# Shaping a minibinder for an MqsA family antitoxin

The target is a type II toxin-antitoxin system MqsA family antitoxin from Bacillota, possibly a single domain of it.

Target sequence: MRCLLCKSAMENKCTNYIADLGNRIIVIHNVPTQVCSQCGEKSYSFDVSVRIQKLINQVKDIISGIAELSYSEVS

Starting binder: SEIELFEKNLKKVLEENNIQIEPEIIGQFLEEVADMDEEEAIEFFKEFLKQLGVSEEKAERAAEELKKLLN

Predicted starting complex, target first:
Amino acid sequence: MRCLLCKSAMENKCTNYIADLGNRIIVIHNVPTQVCSQCGEKSYSFDVSVRIQKLINQVKDIISGIAELSYSEVS
Amino acid sequence: SEIELFEKNLKKVLEENNIQIEPEIIGQFLEEVADMDEEEAIEFFKEFLKQLGVSEEKAERAAEELKKLLN
């Protein structure tokens, strides 16, 4: 997989996803992420993207501050 | 410009149906449909919404609204 910006190789890593919803912040740890080895741009597969959004939707109406989740854990 | 119009109409349909999706996730959806024709993209959009937990009826309505805006 090559970076859309610089055409360099992408590396598979785990990174944090941060959703800033204004008065609420949701942090998702250990997200499977493709990261450009040269510029650091992040990319997510479509399946991962869907799960990120589902996790956000599950907690956004329950919390009133900062929530921290793990991508792969059921807590 | 064509992808920009698609994105604009996509966001309008999402807002009108009270469906919230992160900008990065919208971006990934747009990349996924970039090589699809319009009919394929609309069907994929419907399935995408269903995967996010949107009811089949609401997903169908949103897909029809997007189809109308693109024509």

None of these binders has been made or tested, so every structure and binding effect is a prediction.

## Binder helices 2 and 3 and the preceding loop

Problem 1. Is complex formation favoured by isoleucine in place of binder Glu32 and lysine in place of Leu52?

Solution. It is predicted to be strongly disfavoured. Glu32 originally rests against target Phe46, and Leu52 against target Val50 and Gln53. The variant cannot be placed reliably, so a penalty for putting charge beside the valine is only an inference. The starting binder remains the working design.

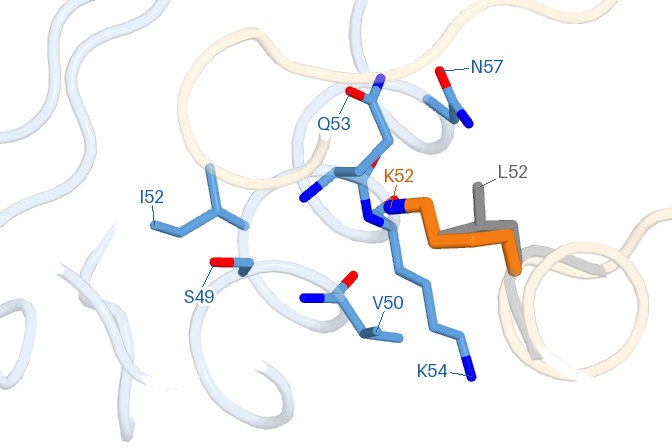
Lysine (orange) in place of Leu52 (gray), overlaid on the earlier pose, with target residues including Val50 and Gln53 in blue. Only one of the repeated predictions is pictured each time, with dashes for its possible hydrogen bonds; some don't hold up in repeat predictions, and the text doesn't count them.

Problem 2. Is the binder worse with lysine in place of Gln20, asparagine in place of Glu22 and aspartate in place of Glu24?

Solution. Yes, predicted binding is far worse. Lys20 loses glutamine's hydrogen bonds to target Gln53 and Lys60, perhaps repelled by the latter. Asn22 bonds to target Gln53 but gives up target Tyr17 and Ile56, while Asp24 preserves its predecessor's contacts.

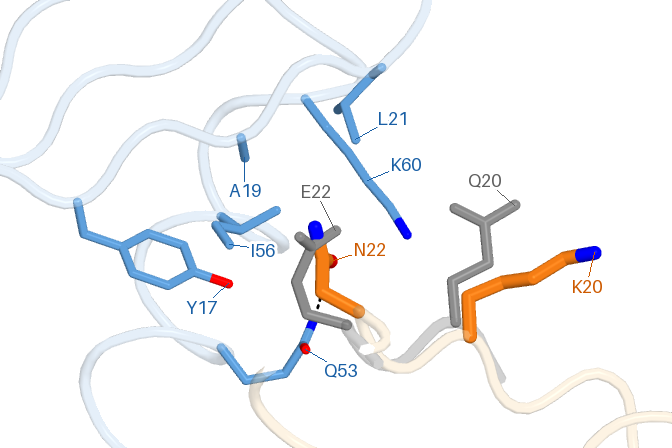
Asparagine in place of Glu22 and lysine in place of Gln20, with target Tyr17, Gln53 and Lys60.

Problem 3. Could tryptophan in place of both Glu22 and Glu31 cost the binder some grip?

Solution. Yes, the modelled grip loosens greatly, and no dependable pose emerges. Glu31 only grazes target Leu4, whereas Glu22 hydrogen-bonds to target Tyr17, making the mutation at 22 the likelier cause.

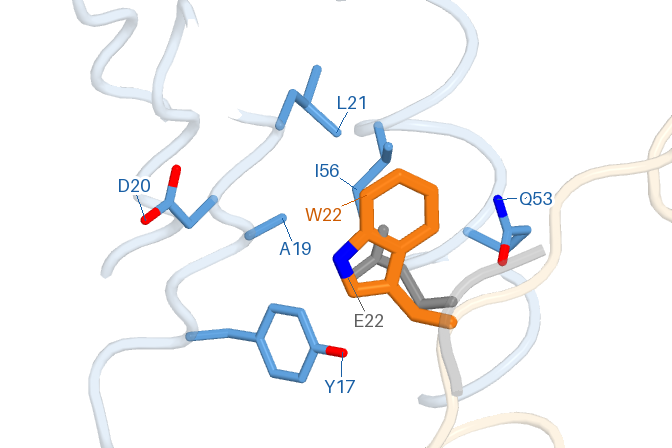
Tryptophan in place of Glu22, with target Tyr17, Ala19 and Ile56.

Problem 4. True or false: glutamate in place of both Gln28 and Leu52 would cost the binder some binding.

Solution. True, the predicted loss is large. Gln28 lies against target Tyr44 and Ser49, but where either glutamate would sit is uncertain. As in round 1, charge near target Val50 may be unwelcome.

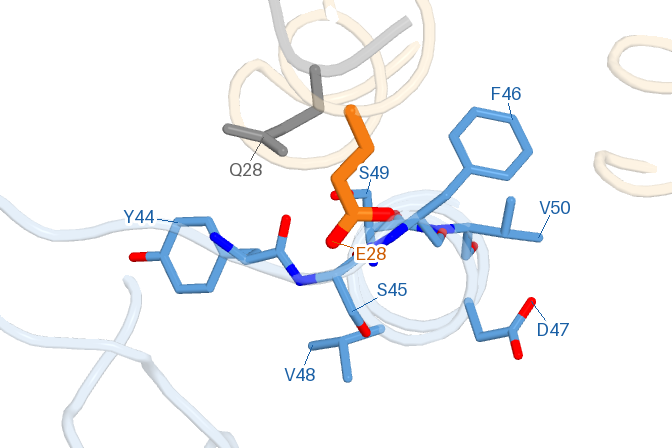
Glutamate in place of Gln28, overlaid on the earlier pose, with target Tyr44, Phe46 and Ser49.

Problem 5. Could you say whether the binder benefits from leucine in place of Ile21, tryptophan in place of Phe48 and arginine in place of Leu52?

Solution. No, the prediction is very unfavourable. Ile21 normally touches target Gln53, and Phe48 covers target Phe46 and Val50. Added bulk or charge may disrupt this nonpolar patch, though there is no trustworthy pose to check.

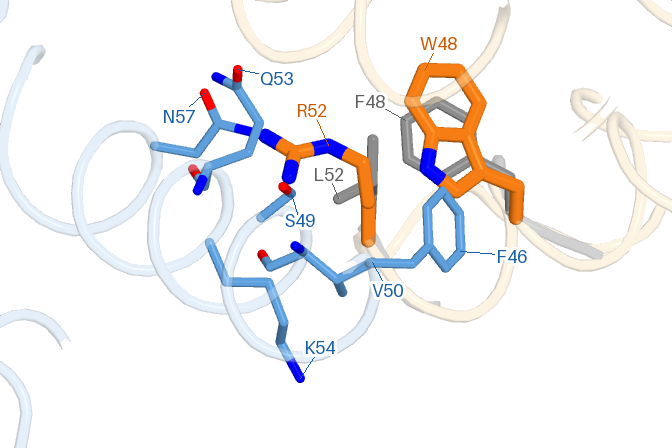
Arginine in place of Leu52 and tryptophan in place of Phe48, overlaid on the earlier pose, with target Phe46 and Val50.

Problem 6. Is complex formation favoured by leucine in place of binder Gln28 and proline in place of Glu32?

Solution. It is disfavoured in the prediction. Leu28 keeps target Tyr44 but loses target Ser49, and Pro32 lets go of target Phe46. Proline lacks a backbone amide hydrogen and may also distort helix 2.

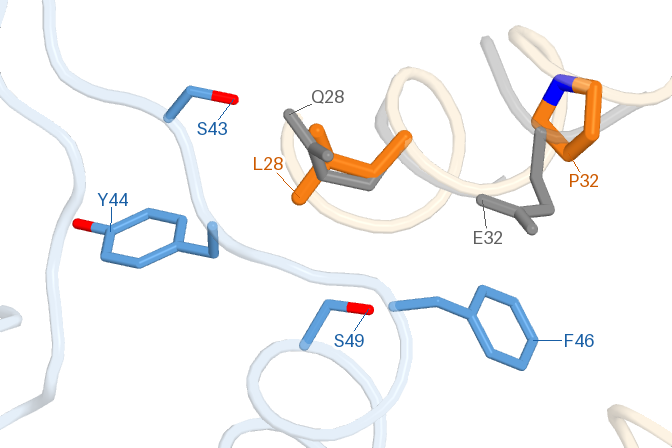
Leucine in place of Gln28 and proline in place of Glu32, with target Tyr44, Phe46 and Ser49.

Problem 7. Is the binder worse with isoleucine in place of Glu22 and threonine in place of Ile25?

Solution. Yes, it is expected to bind far worse, and its placement is uncertain. Isoleucine's side chain cannot hydrogen-bond to target Tyr17. Threonine, smaller and more polar than Ile25, probably fits less well against target Ser49, Ile52 and Gln53. The working design is still the starting binder.

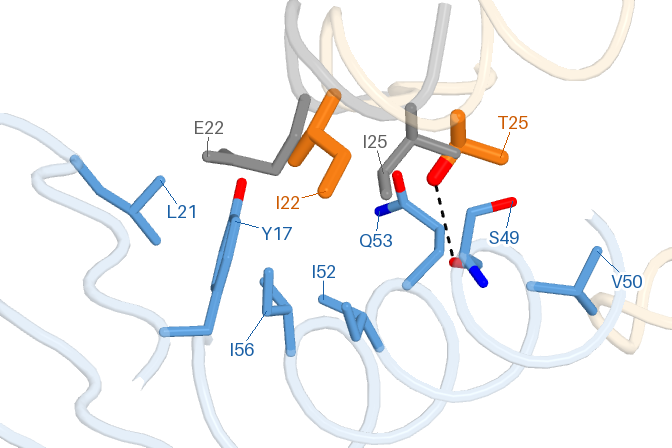
Isoleucine in place of Glu22 and threonine in place of Ile25, with target Tyr17, Ser49 and Ile52.

## Around target Phe46 and Gln53

Problem 8. Could lysine in place of Glu15 and arginine in place of Glu32 loosen the binder's grip?

Solution. No, the predicted grip tightens, and both mutations join the working design. Position 15, in helix 1, makes no lasting target contact either way, and Arg32 meets target Phe46 as glutamate does. Binder Gln20 trades its hydrogen bond with target Lys60 for another with target Gln53, and binder Leu52 gains a backbone hydrogen bond to target Asn57. These contacts do not clearly explain the gain.

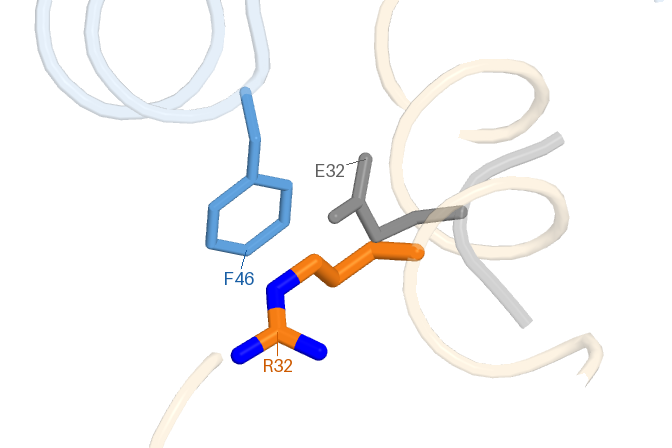
Arginine in place of Glu32, with target Phe46.

Problem 9. True or false: tyrosine in place of Gln20, aspartate in place of Glu22 and histidine in place of Arg32 would cost the binder some binding.

Solution. False, predicted binding improves, and all three are kept. Tyr20 lies against target Leu21, Ile56 and Lys60, retaining the backbone bond to target Gln53. Asp22 preserves glutamate's contacts, and His32 adds a hydrogen bond to the backbone of target Phe46, although the bond to target Asn57 disappears. The tyrosine ring plausibly helps by covering nonpolar surface, but its contribution is not isolated.

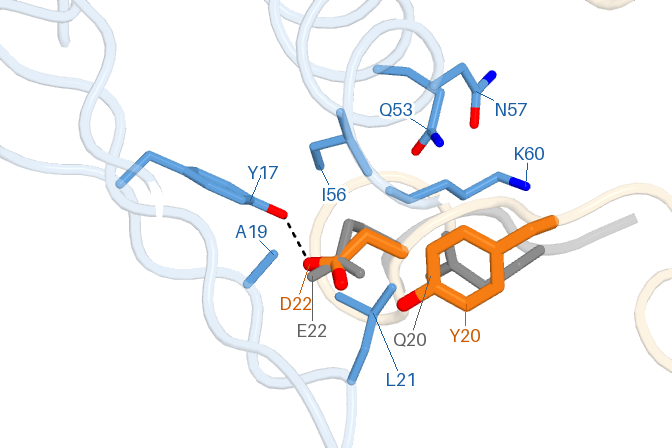
Aspartate in place of Glu22 and tyrosine in place of Gln20, with target Tyr17, Leu21, Ile56 and Lys60.

Problem 10. Would you call isoleucine in place of binder Leu52, with arginine in place of Glu64, favourable for binding?

Solution. The prediction is about neutral, so neither is kept. Isoleucine, similarly nonpolar, meets target Val50 and Gln53 as leucine does. Position 64, in helix 4, stays out of steady contact.

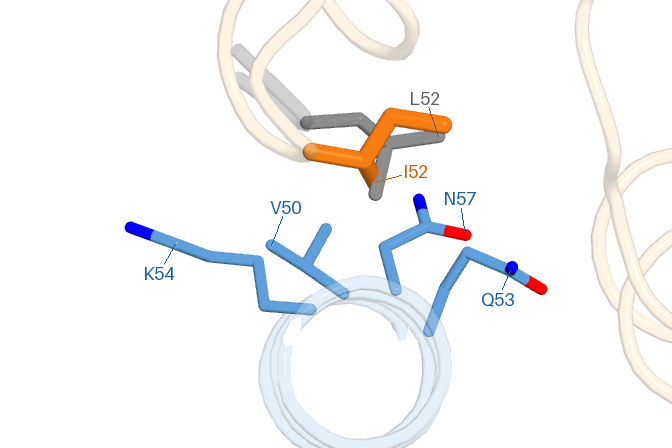
Isoleucine in place of Leu52, with target Val50 and Gln53.

Problem 11. Is complex formation favoured by valine in place of binder Gln28, glutamate in place of Phe44 and isoleucine in place of Leu52?

Solution. It is predicted to be favoured, and all three enter the working design. Val28 gives up hydrogen bonds to the backbone of target Lys42 and Tyr44, and nestles against target Tyr44, Phe46 and Ser49. Binder Glu44 largely withdraws from target Phe46, while binder Phe29 regains contact with it. Binder Ile52 restores the backbone bond to target Asn57. Since isoleucine makes little apparent difference in round 10, valine's nonpolar fit is a plausible but unproven cause.

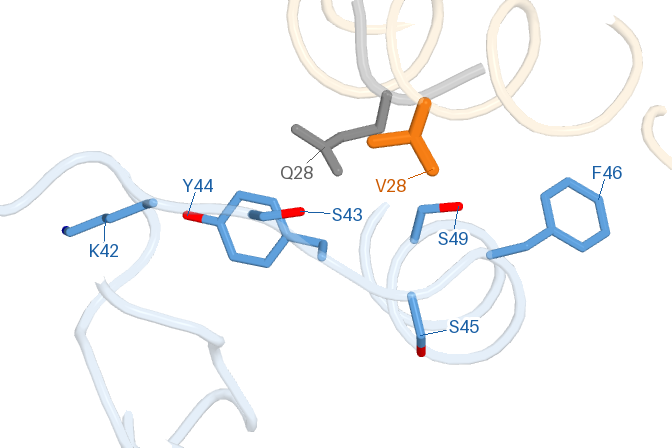
Valine in place of Gln28, with target Tyr44, Phe46 and Ser49.

## From target Tyr17 to Ser49 and Val50

Problem 12. Is the binder worse with lysine in place of Asp22, tryptophan in place of Glu31 and leucine in place of His32?

Solution. Yes, computed binding is far worse. Lys22 still touches target Tyr17 but loses the hydrogen bond. Trp31 finds no steady partner, and Leu32 stays against target Phe46. Together with rounds 2, 3 and 7, this suggests that position 22 needs a carboxylate to accept the tyrosine's hydrogen bond.

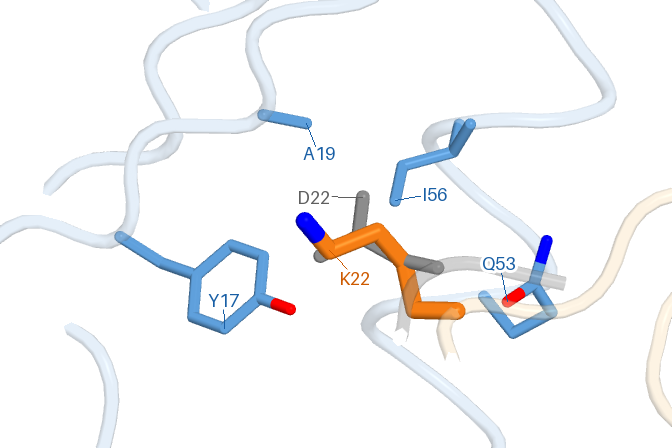
Lysine in place of Asp22, with target Tyr17, Ala19 and Gln53.

Problem 13. Could proline in place of Glu24, alanine in place of Gln51 and asparagine in place of Ile52 cost the binder some grip?

Solution. Yes, the modelled grip loosens. Pro24 loses target Tyr44, Ala51 only brushes target Val50, and Asn52 leaves that valine while keeping its other contacts. Uncovering nonpolar surface may account for the decline.

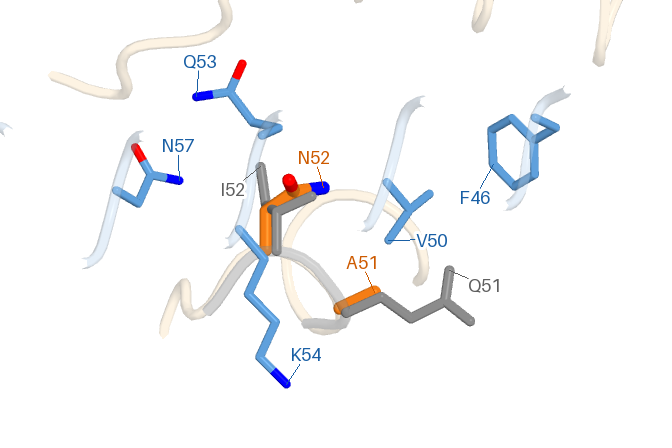
Asparagine in place of binder Ile52 and alanine in place of Gln51, with target Val50 and Gln53.

Problem 14. True or false: aspartate in place of Glu31, phenylalanine in place of His32 and valine in place of Ile52 would cost the binder some binding.

Solution. False, predicted binding is roughly retained, and the working design stands. Val52 keeps isoleucine's contacts, Phe32 offers another ring to target Phe46, and Asp31 loses only a glancing touch on target Leu4.

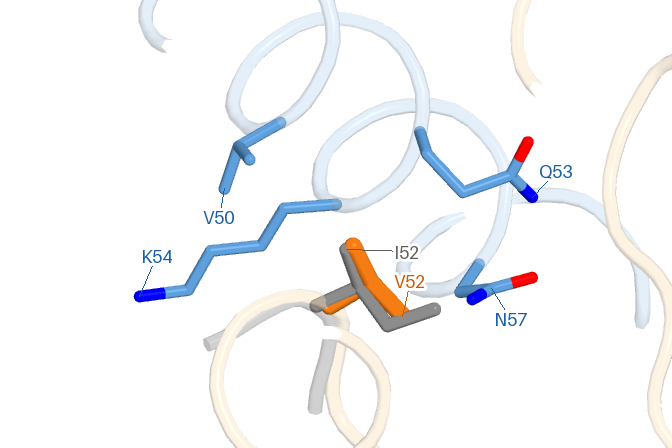
Valine in place of binder Ile52, with target Val50, Gln53 and Asn57.

Problem 15. Could you say whether the binder benefits from glutamine in place of Glu24, asparagine in place of His32 and glutamate in place of Gln51?

Solution. No, the predicted effect is unfavourable. Asn32 still meets target Phe46, but Gln24 loses target Tyr44 and Glu51 scarcely reaches target Val50. Round 13 shares both losses, suggesting that at least one matters.

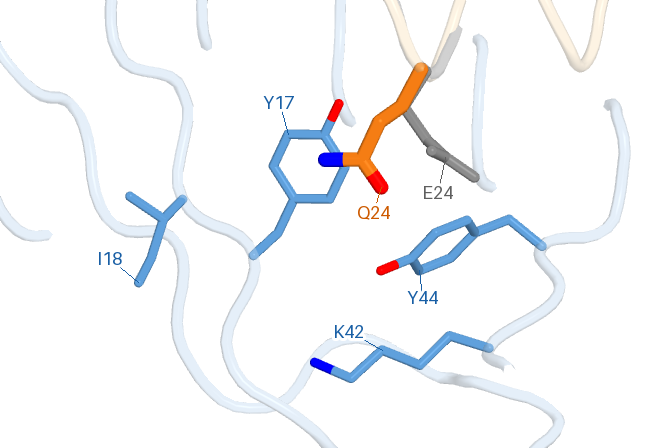
Glutamine in place of Glu24, with target Tyr17 and Tyr44.

Problem 16. Is complex formation favoured by glutamine in place of binder Ile25, histidine in place of Val28 and alanine in place of His32?

Solution. It is predicted to be strongly disfavoured. Gln25 hydrogen-bonds to target Ser49 but loses target Tyr17 and Ile52. His28 and Ala32 make no lasting contact, and the binder shifts. New hydrogen bonds apparently cannot make up for helix 2's lost packing.

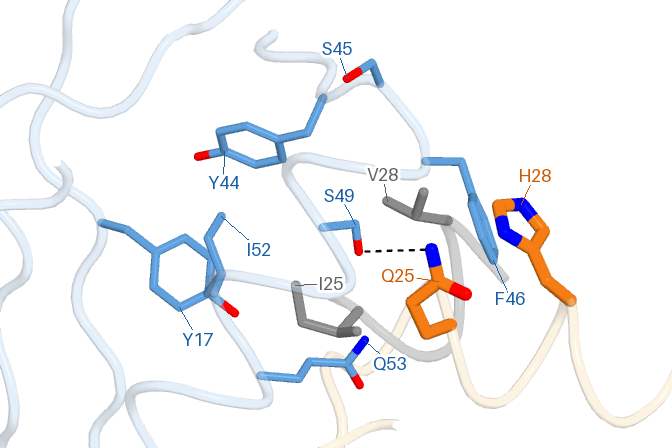
Glutamine in place of Ile25 and histidine in place of Val28, with target Tyr44, Phe46, Ser49 and Ile52.

## The whole interface

The best design comes from round 11 and is predicted to bind far better than the start. It carries Lys15, Tyr20, Asp22, Val28, His32, Glu44 and Ile52.

Final binder: SEIELFEKNLKKVLKENNIYIDPEIIGVFLEHVADMDEEEAIEEFKEFLKQIGVSEEKAERAAEELKKLLN

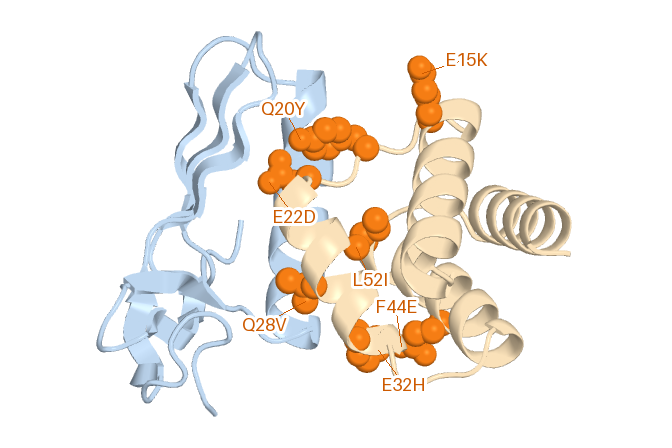
The final complex, with the target pale blue, the binder pale orange and side chains that differ from the start as orange spheres.

In the binder's loop, the predictions favour tyrosine at 20 against target Leu21, Ile56 and Lys60, a carboxylate at 22 for target Tyr17, and backbone bonds to target Gln53. Along helix 2, they favour glutamate at 24 against target Tyr17 and Tyr44, and branched nonpolar side chains at 25 and 28. Binder Phe29, Phe48 and a ring at 32 cover target Phe46, while glutamine at 51 and leucine, isoleucine or valine at 52 cover target Val50.

Because the mutations come in groups, these preferences are inferences. The predictions argue against losing the acid at 22, putting charged or polar residues at 52, using proline at 32, or trading helix 2's nonpolar packing for polar side chains.